# Redesigning an antibody Fv against neuroparsin

The target is neuroparsin from Polyphaga: MRATPILPLLFALVVTTFSYMSDARSLCTPCFTEEECDKEPEHFCMWGVARDSCNKKVCAKGPGERCGGPLGVLGQCGAGMMCYSDEICHGCSSKTFECYP

The starting Fv, numbered sequentially along each chain: VH: EVQLLESGGGVVQPGGSLRLSCAASGFTFSSTNMNWVRQAPGRGLEWVSAINFNGSYTYYADSVKGRFTISRDNSKNTLYLQMNSLRAEDTAVYYCAKFLTFFVGGDYHLTIDYWGQGTLVTVSS VL: DIVMTQSPLSLPVTPGEPASISCRSSQSLLLYDDINVLDWYLQKPGQSPQLLIYLASIRASGVPDRFSGSGSGTDFTLKISRVEAEDVGVYYCMQIRYSPFTFGQGTRLEIK

The predicted pose of the binder on its target:
């Protein structure tokens, strides 16, 4: 029996890993139905849930994270915090009690 | 396939009112932030107003604040601009323009990726 | 309001030669890191504006690679490596960092 060459499998693995190193830019994917737009985020949102600029549910911003911006595009602060004019969430999360002065 | 079709332009006297409409198609309007931008004849571009996808944020240039009202009807895929107390300096082509929302560096950002053909508003006595 | 100042306002260019347009903002357009919220538009004669560059340096879909944007903070540049006849029109920079959004005065590029 001839041994199967390993080189093609290693080459295929290297090619696939290079595909994941592409530009981090991505479009805001629109949702088309109420069910799609109301889908909960995949992971637990420690500061609560907000809406992104495509009307999809996303995790709210935490203490010291960037928020606000034109049309609210940079995100919303979680409960207990406020987005100040410096575009940073200030105050204490009512969910975690973590704070940013 | 994105289409933005402005209408409602015309000739009006100073102090008058007009309502502009923009019929949108080829994208999910109810998830898209929108603009009005104007251009006086022979002049440069001037941003007028913006509205987010559900109308909870509205923004105006200082030159129109208190006189113009941006609104939208997502059930009709239509953007509006109500223009009151019109002045000669409001004479311009008015463009409907859509935002593209994209993700870079961990945040969403905005750019204007499509513009309509424009509708002419002439304010003259 | 953020004032956007373009230079030059009129730019006659010989075809095949490079062109460079400056845009200066009265306040920094830096969000954080290297992200600057500055767009470039071209309005060809008789047409609506079209997007060329966003976030100071990213080419829009379908824009030829002879167009490039650079700069940070308050000083930005649009470059055309080899001007073609189809590039004539008025170029605008625009800031979307802060409301109200504002355009530069425009730079009219023409063939001499």
């Amino acid at each position: 029996m001839r041994a199967t060459p390993i080189l093609p499998l290693l080459f295929a693995l290297v090619v696939t890993t290079f595909s994941y190193m592409s530009d981090a830019r991505s479009l805001c994917t629109p949702c088309f139905t109420e069910e799609e737009c109301d889908k909960e985020p995949e992971h637990f949102c420690m500061w609560g849930v907000a809406r992104d600029s495509c009307n999809k549910k996303v995790c709210a911003k935490g203490p010291g994270e960037r928020c606000g911006g034109p049309l609210g595009v940079l995100g919303q602060c979680g409960a207990g915090m406020m987005c100040y004019s410096d575009e940073i969430c200030h105050g204490c999360s009512s969910k975690t009690f973590e704070c940013y002065p | 396939e994105v289409q933005l079709l402005e209408s409602g332009g015309g000739v009006v006297q100073p102090g008058g009112s007009l309502r502009l409409s923009c019929a949108a198609s080829g994208f999910t309007f109810s998830s898209t932030n929108m603009n009005w931008v104007r251009q006086a004849p022979g002049r440069g571009l001037e941003w007028v107003s913006a509205i987010n996808f559900n109308g909870s944020y509205t923004y105006y240039a200082d030159s129109v604040k208190g006189r113009f009202t941006i609104s939208r009807d997502n059930s009709k895929n239509t953007l509006y601009l109500q223009m009151n107390s019109l002045r000669a300096e409001d004479t311009a082509v008015y463009y409907c323009a859509k935002f593209l929302t994209f993700f870079v560096g961990g945040d969403y950002h905005l750019t204007i990726d499509y513009w309509g053909q424009g509708t002419l508003v002439t304010v003259s006595s | 309001d953020i004032v956007m100042t373009q230079s030059p306002l009129s730019l006659p260019v010989t075809p095949g030669e490079p062109a460079s347009i400056s845009c200066r903002s009265s306040q920094s357009l830096l969000l954080y890191d290297d992200i600057n919220v500055l767009d470039w538009y071209l309005q060809k004669p008789g047409q609506s504006p079209q997007l060329l560059i966003y976030l100071a340096s990213i080419r829009a879909s379908g824009v030829p690679d002879r167009f490039s944007g650079s700069g940070s903070g308050t000083d930005f540049t649009l470059k055309i490596s080899r001007v073609e006849a189809e590039d004539v029109g008025v170029y605008y920079c625009m800031q979307i960092r802060y409301s109200p959004f504002t355009f530069g005065q425009g730079t009219r590029l023409e063939i001499k």

All structures and binding outcomes here are computer predictions, not measurements.

Step 1. Light-chain Y32S is predicted to be about neutral for binding. Tyr32 packs against target Arg66, which the smaller serine only grazes, so that contact seems to contribute little here. The starting design remains the baseline.

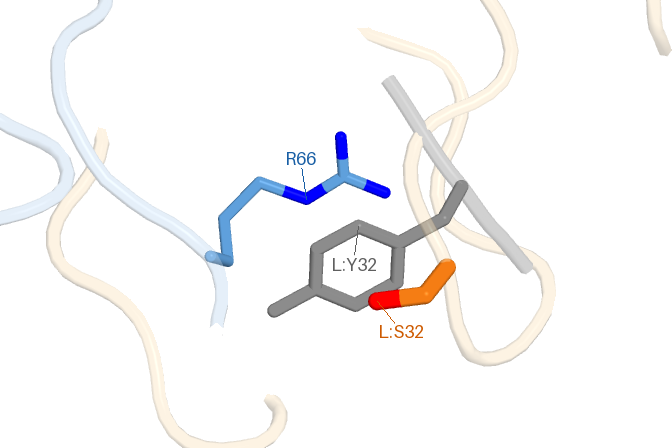
Light-chain Y32S beside target Arg66, with the old side chain gray, the new one orange and target residues blue. The close-ups each come from a single predicted structure, whose polar contacts are dashed; only those that persist from model to model count as bonds in the text.

Step 2. For heavy-chain T28A, F103R and D107E with light-chain L55V, the predicted result is a gain. Ala28 adds target Pro30 to its contact with Phe32. Arg103 loses packing on target Ser26 but keeps the backbone-to-backbone hydrogen bond. Glu107 stays against target Leu74 without the old salt bridge to Lys61, and Val55 makes no steady contact. Elsewhere, heavy-chain Ser31, Phe53 and Thr101 gain contacts with target Cys31, Arg51 and Cys54 respectively, while Tyr57 leaves Leu71. No single substitution can take the credit, and all four enter the baseline.

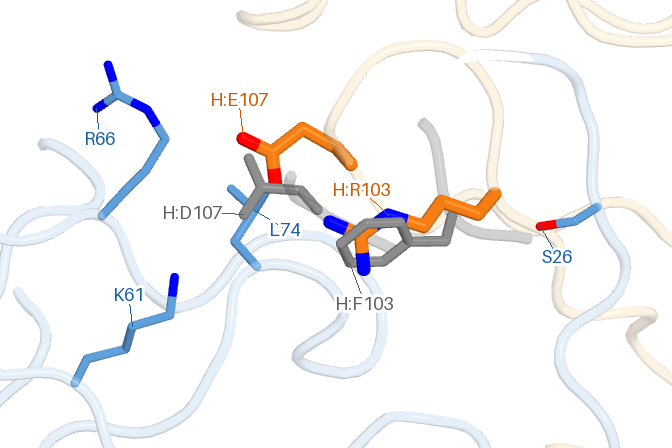
Heavy-chain F103R and D107E with target Ser26, Lys61, Arg66 and Leu74.

Step 3. Under heavy-chain F27L, N52V and L110Y plus light-chain F101Y, predicted binding is far worse. The variant cannot be placed reliably, leaving only the old contacts as clues. Heavy-chain Phe27 and Asn52 merely brush the target, but Leu110 nestles against target Pro70, Leu71 and Val73, and light-chain Phe101 shares that patch. Two tyrosines may bring too much bulk and polarity to this greasy surface.

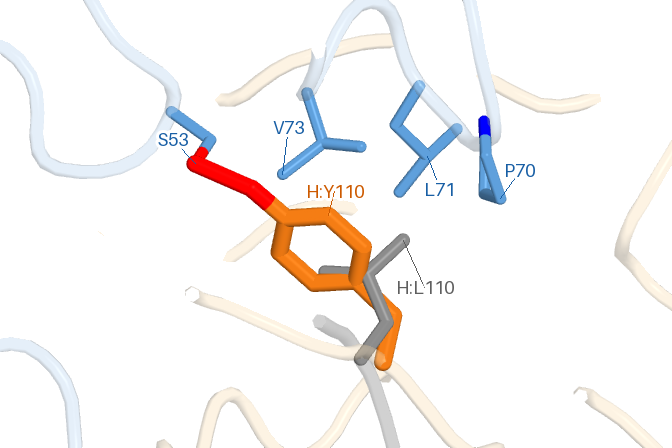
Heavy-chain L110Y with target Ser53, Pro70, Leu71 and Val73.

Step 4. The heavy-chain A28T, T101V, R103F and L110P variant is predicted to bind far worse than the baseline. Its pose is unresolved. Two substitutions restore starting residues. Of the others, valine removes the hydroxyl of Thr101, which lies against target Cys28, Ser53 and Cys54, while proline shortens the side chain at 110 and could distort CDR-H3.

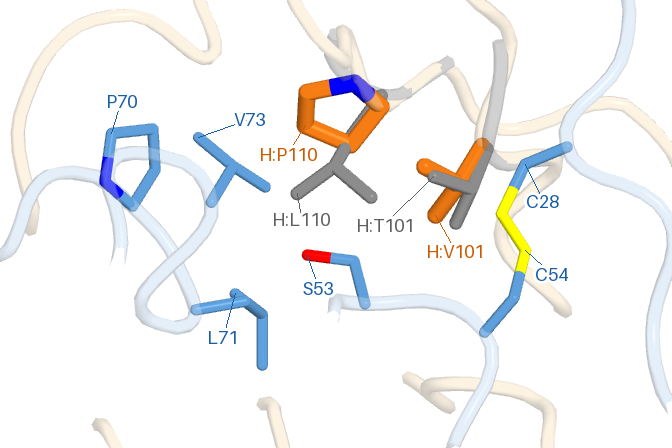
Heavy-chain T101V and L110P laid onto the baseline pose, with target Cys28, Ser53, Cys54, Pro70, Leu71 and Val73.

Step 5. Compared with the baseline, heavy-chain A28T, S31V, R103F and L110F produce much looser modelled binding. No dependable pose emerges. Ser31 hydrogen-bonds to the backbone of target Cys31, which a valine side chain cannot do. Phenylalanine at 110 stays hydrophobic, but its ring may fit poorly against target Pro70, Leu71 and Val73.

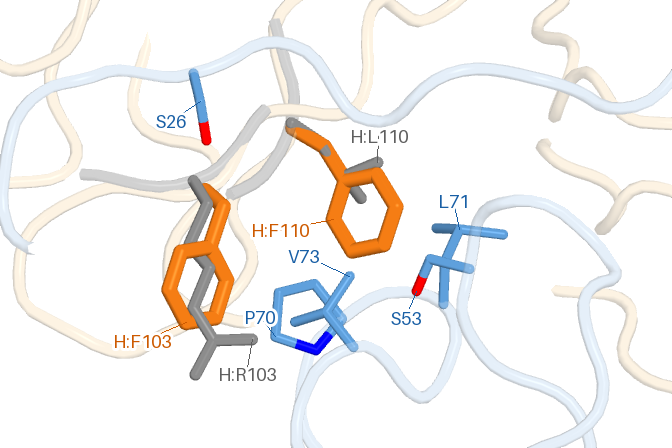
Heavy-chain L110F and R103F laid onto the baseline pose, with target Ser26, Ser53, Pro70, Leu71 and Val73.

Step 6. With heavy-chain A28T, T101V, R103F and Y108H, the Fv is expected to bind far less readily. Its placement is uncertain. Tyr108 packs against target Cys28 and Asp52 and hydrogen-bonds to the latter, a reach histidine may lack. Steps 4 to 6 all share A28T and R103F, however, so those reversions could contribute to each loss.

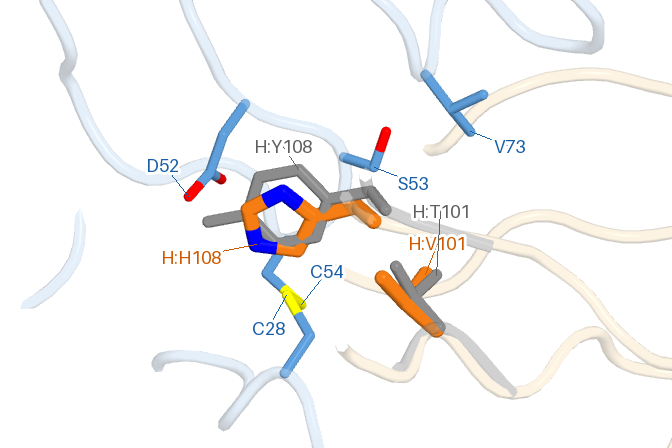
Heavy-chain T101V and Y108H laid onto the baseline pose, with target Cys28, Asp52, Ser53, Cys54 and Val73.

Step 7. Heavy-chain S31D, Y57R and G105S with light-chain Y32R are predicted to be strongly detrimental. The new contacts are unknown. Aspartate is a poor replacement for a hydrogen-bond donor like Ser31. In this baseline, light-chain Tyr32 packs on target Arg66, Leu74 and Glu87 and hydrogen-bonds to Glu87, so arginine would put like charges near Arg66. The residues replaced at 57 and 105 hardly meet the target.

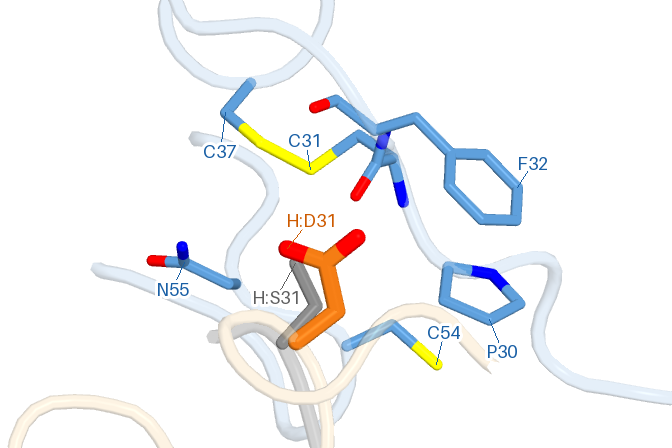
Heavy-chain S31D laid onto the baseline pose, with target Pro30, Cys31, Phe32, Cys37, Cys54 and Asn55.

Step 8. For heavy-chain A28F, R103Y and V104D with light-chain R97M, the prediction is a large loss. The pose is in doubt, but methionine cannot keep Arg97's salt bridge to target Glu87. Asp104 could also bring a negative charge near target Asp23, and Phe28 may crowd target Pro30 and Phe32.

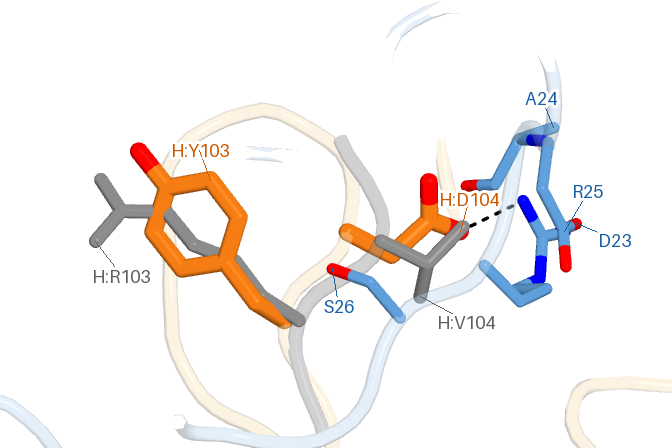
Heavy-chain R103Y and V104D with target Asp23, Ala24, Arg25 and Ser26.

Step 9. Under heavy-chain A28D and E107W plus light-chain L31Q and I58D, computed binding is much worse. The complex has no trustworthy arrangement. Ala28 rests on target Pro30 and Phe32, Glu107 and Leu31 on Leu74, and Ile58 on Arg25. Three nonpolar side chains turn polar or charged, plausibly spoiling that packing, and tryptophan adds considerable bulk.

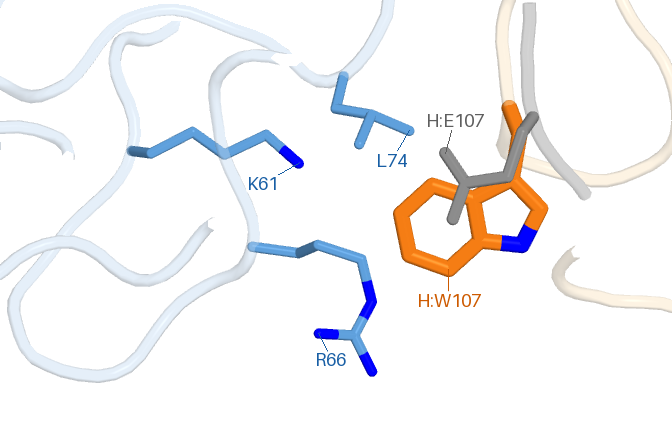
Heavy-chain E107W laid onto the baseline pose, with target Lys61, Arg66 and Leu74.

Step 10. The variant with heavy-chain S31W, N33R and T101R and light-chain I58A is a far poorer predicted binder than the baseline. It settles into no clear pose. Three small residues facing target Cys31, Leu71 and Cys28 become large ones, so crowding is a reasonable guess. Alanine probably also forfeits Ile58's packing on target Arg25.

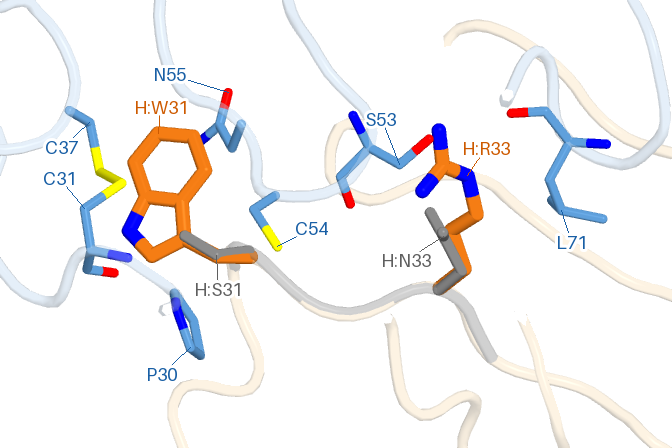
Heavy-chain S31W and N33R laid onto the baseline pose, with target Pro30, Cys31, Cys37, Ser53, Cys54, Asn55 and Leu71.

Step 11. Against the baseline, heavy-chain N33D, T101N, Y108N and L110R give much weaker predicted binding. The geometry is undetermined. Asp33 and Arg110 would put charges against hydrophobic target Leu71, Asn101 reshapes the contact with target Cys28, and Asn108 lacks the ring that covers Cys28 and Asp52.

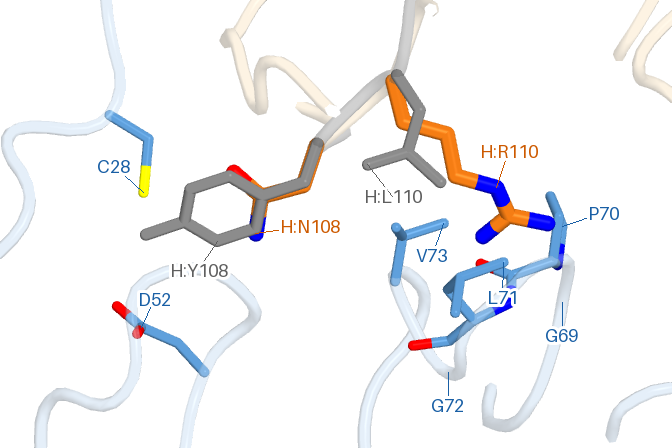
Heavy-chain Y108N and L110R laid onto the baseline pose, with target Cys28, Asp52, Gly69, Pro70, Leu71, Gly72 and Val73.

Step 12. With heavy-chain V104L alone, the Fv is expected to bind less readily. Valine only skims target Asp23 and Arg25, and leucine yields no reliable pose, so the contacts do not explain the drop. Valine's branching near the backbone may help shape CDR-H3.

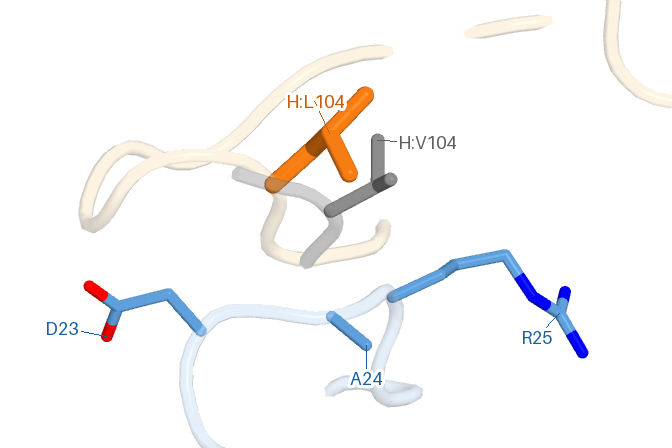
Heavy-chain V104L with target Asp23, Ala24 and Arg25.

Step 13. Heavy-chain Y57I is predicted to be beneficial. Tyrosine just brushes target Gln76, whereas isoleucine packs on Leu71. Nearby, heavy-chain Tyr59 gains packing on target Pro70 and a hydrogen bond to the Gly69 backbone. A compact aliphatic side chain apparently lets CDR-H2 sit closer to this hydrophobic loop. Y57I joins the baseline.

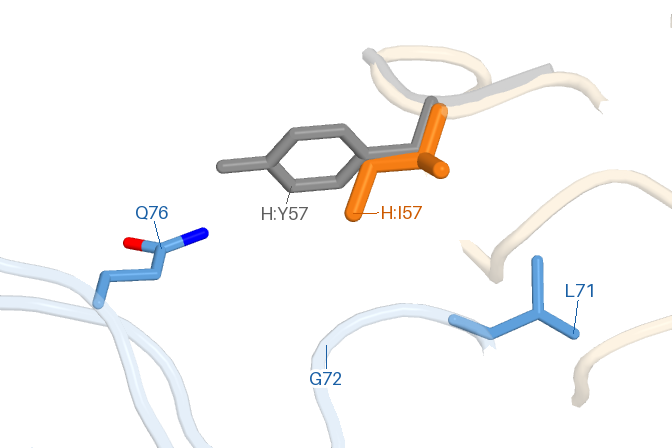
Heavy-chain Y57I with target Leu71, Gly72 and Gln76.

Step 14. For heavy-chain N33H, T58I, F99Y and L110I, the computed verdict is a gain. His33 keeps target Leu71 and also reaches Ser53. Tyr99 retains Leu71, Ile110 retains Pro70, Leu71 and Val73, and Ile58 has no steady contact. Heavy-chain Ser31 adds packing on target Pro30 and Asn55 and a hydrogen bond to Asn55, while Asn52, Phe53 and Tyr59 each shed a contact. Preserving the hydrophobic core while extending its edge may explain the result. All four substitutions are carried forward, their individual effects unknown.

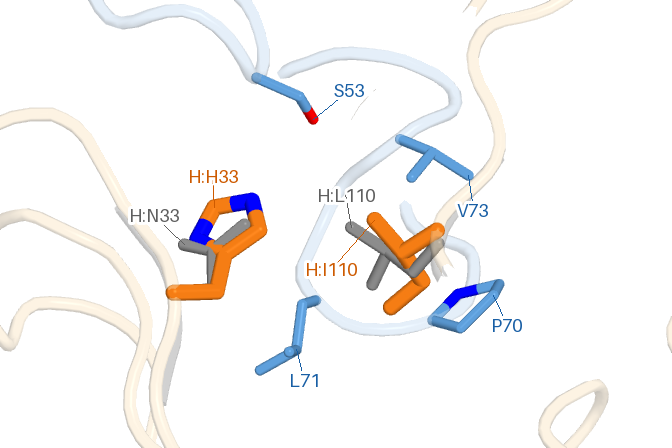
Heavy-chain L110I and N33H, with the old binder laid onto the new pose, beside target Ser53, Pro70, Leu71 and Val73.

Step 15. Under heavy-chain H33V and E107M plus light-chain Y32Q and S57A, predicted binding is far worse. No convincing pose appears. Valine may not span target Ser53 and Leu71 as His33 does, methionine removes a charge beside Leu74, and glutamine lacks Tyr32's ring for packing on Arg66, Leu74 and Glu87. Ser57 has no steady contact to lose. Since Y32S was tolerated in the starting design, Y32Q need not be the cause.

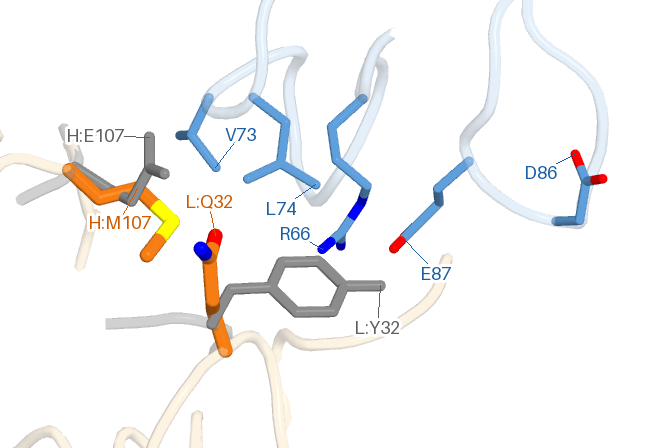
Light-chain Y32Q and heavy-chain E107M with target Arg66, Val73, Leu74, Asp86 and Glu87.

Step 16. The variant with heavy-chain A28L and S31I and light-chain L31M and V55S is predicted to bind worse than the baseline. The pose shifts. Leu28 keeps target Phe32, Met31 adds Pro70 to Leu74, and Ser55 grazes Arg25. Ile31 keeps Pro30 but loses serine's hydrogen bonds to target Cys31 and Asn55. Heavy-chain His33, Phe53 and Tyr59 also lose contacts with target Ser53, Arg51 and Gly69 respectively. The added packing seemingly cannot make up for these losses.

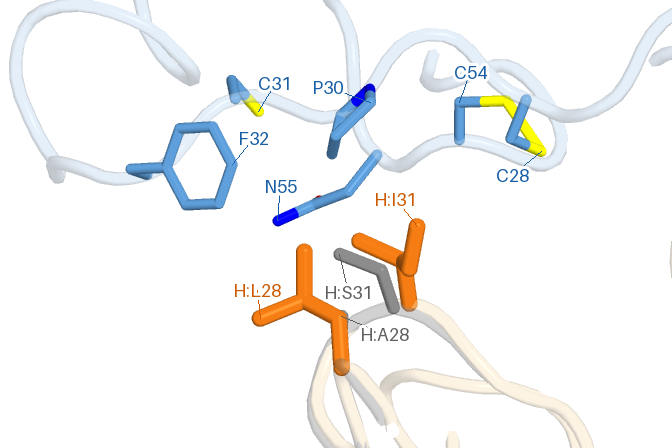
Heavy-chain S31I and A28L, with the old binder laid onto the new pose, beside target Cys28, Pro30, Cys31, Phe32, Cys54 and Asn55.

The best design combines steps 2, 13 and 14. It is predicted to bind far better than the start, with moderate confidence in its interface.

Its sequence is: VH: EVQLLESGGGVVQPGGSLRLSCAASGFAFSSTHMNWVRQAPGRGLEWVSAINFNGSIIYYADSVKGRFTISRDNSKNTLYLQMNSLRAEDTAVYYCAKYLTFRVGGEYHITIDYWGQGTLVTVSS VL: DIVMTQSPLSLPVTPGEPASISCRSSQSLLLYDDINVLDWYLQKPGQSPQLLIYVASIRASGVPDRFSGSGSGTDFTLKISRVEAEDVGVYYCMQIRYSPFTFGQGTRLEIK

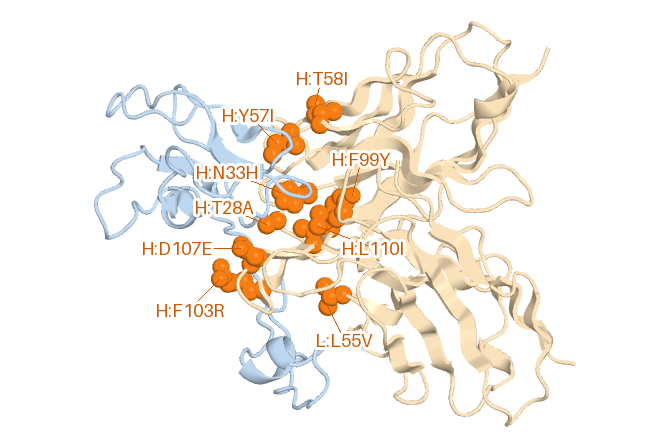
The final complex, with the target pale blue, the binder pale orange and side chains that differ from the start as orange spheres.

The predictions favor surrounding target Pro70, Leu71 and Val73 with uncharged side chains: aliphatic ones at heavy-chain 57 and 110, and rings at heavy-chain 33, 59 and 99 and light-chain 101. Heavy-chain Y57I is the only gain isolated to one substitution.

Around that core, they favor a small hydrogen-bond donor at heavy-chain 31 for target Cys31 and Asn55, tyrosine at heavy-chain 108 for target Asp52, and arginine at light-chain 97 for target Glu87. Heavy-chain Thr101 and Arg103 pair their backbones with target Cys28 and Ser26, and valine is preferred to leucine at heavy-chain 104.

They disfavor aromatics, proline or arginine at heavy-chain 110, bulk or charge at heavy-chain 28 and 31, and new charges facing target Leu71. These warnings come from combined substitutions, so each remains an inference.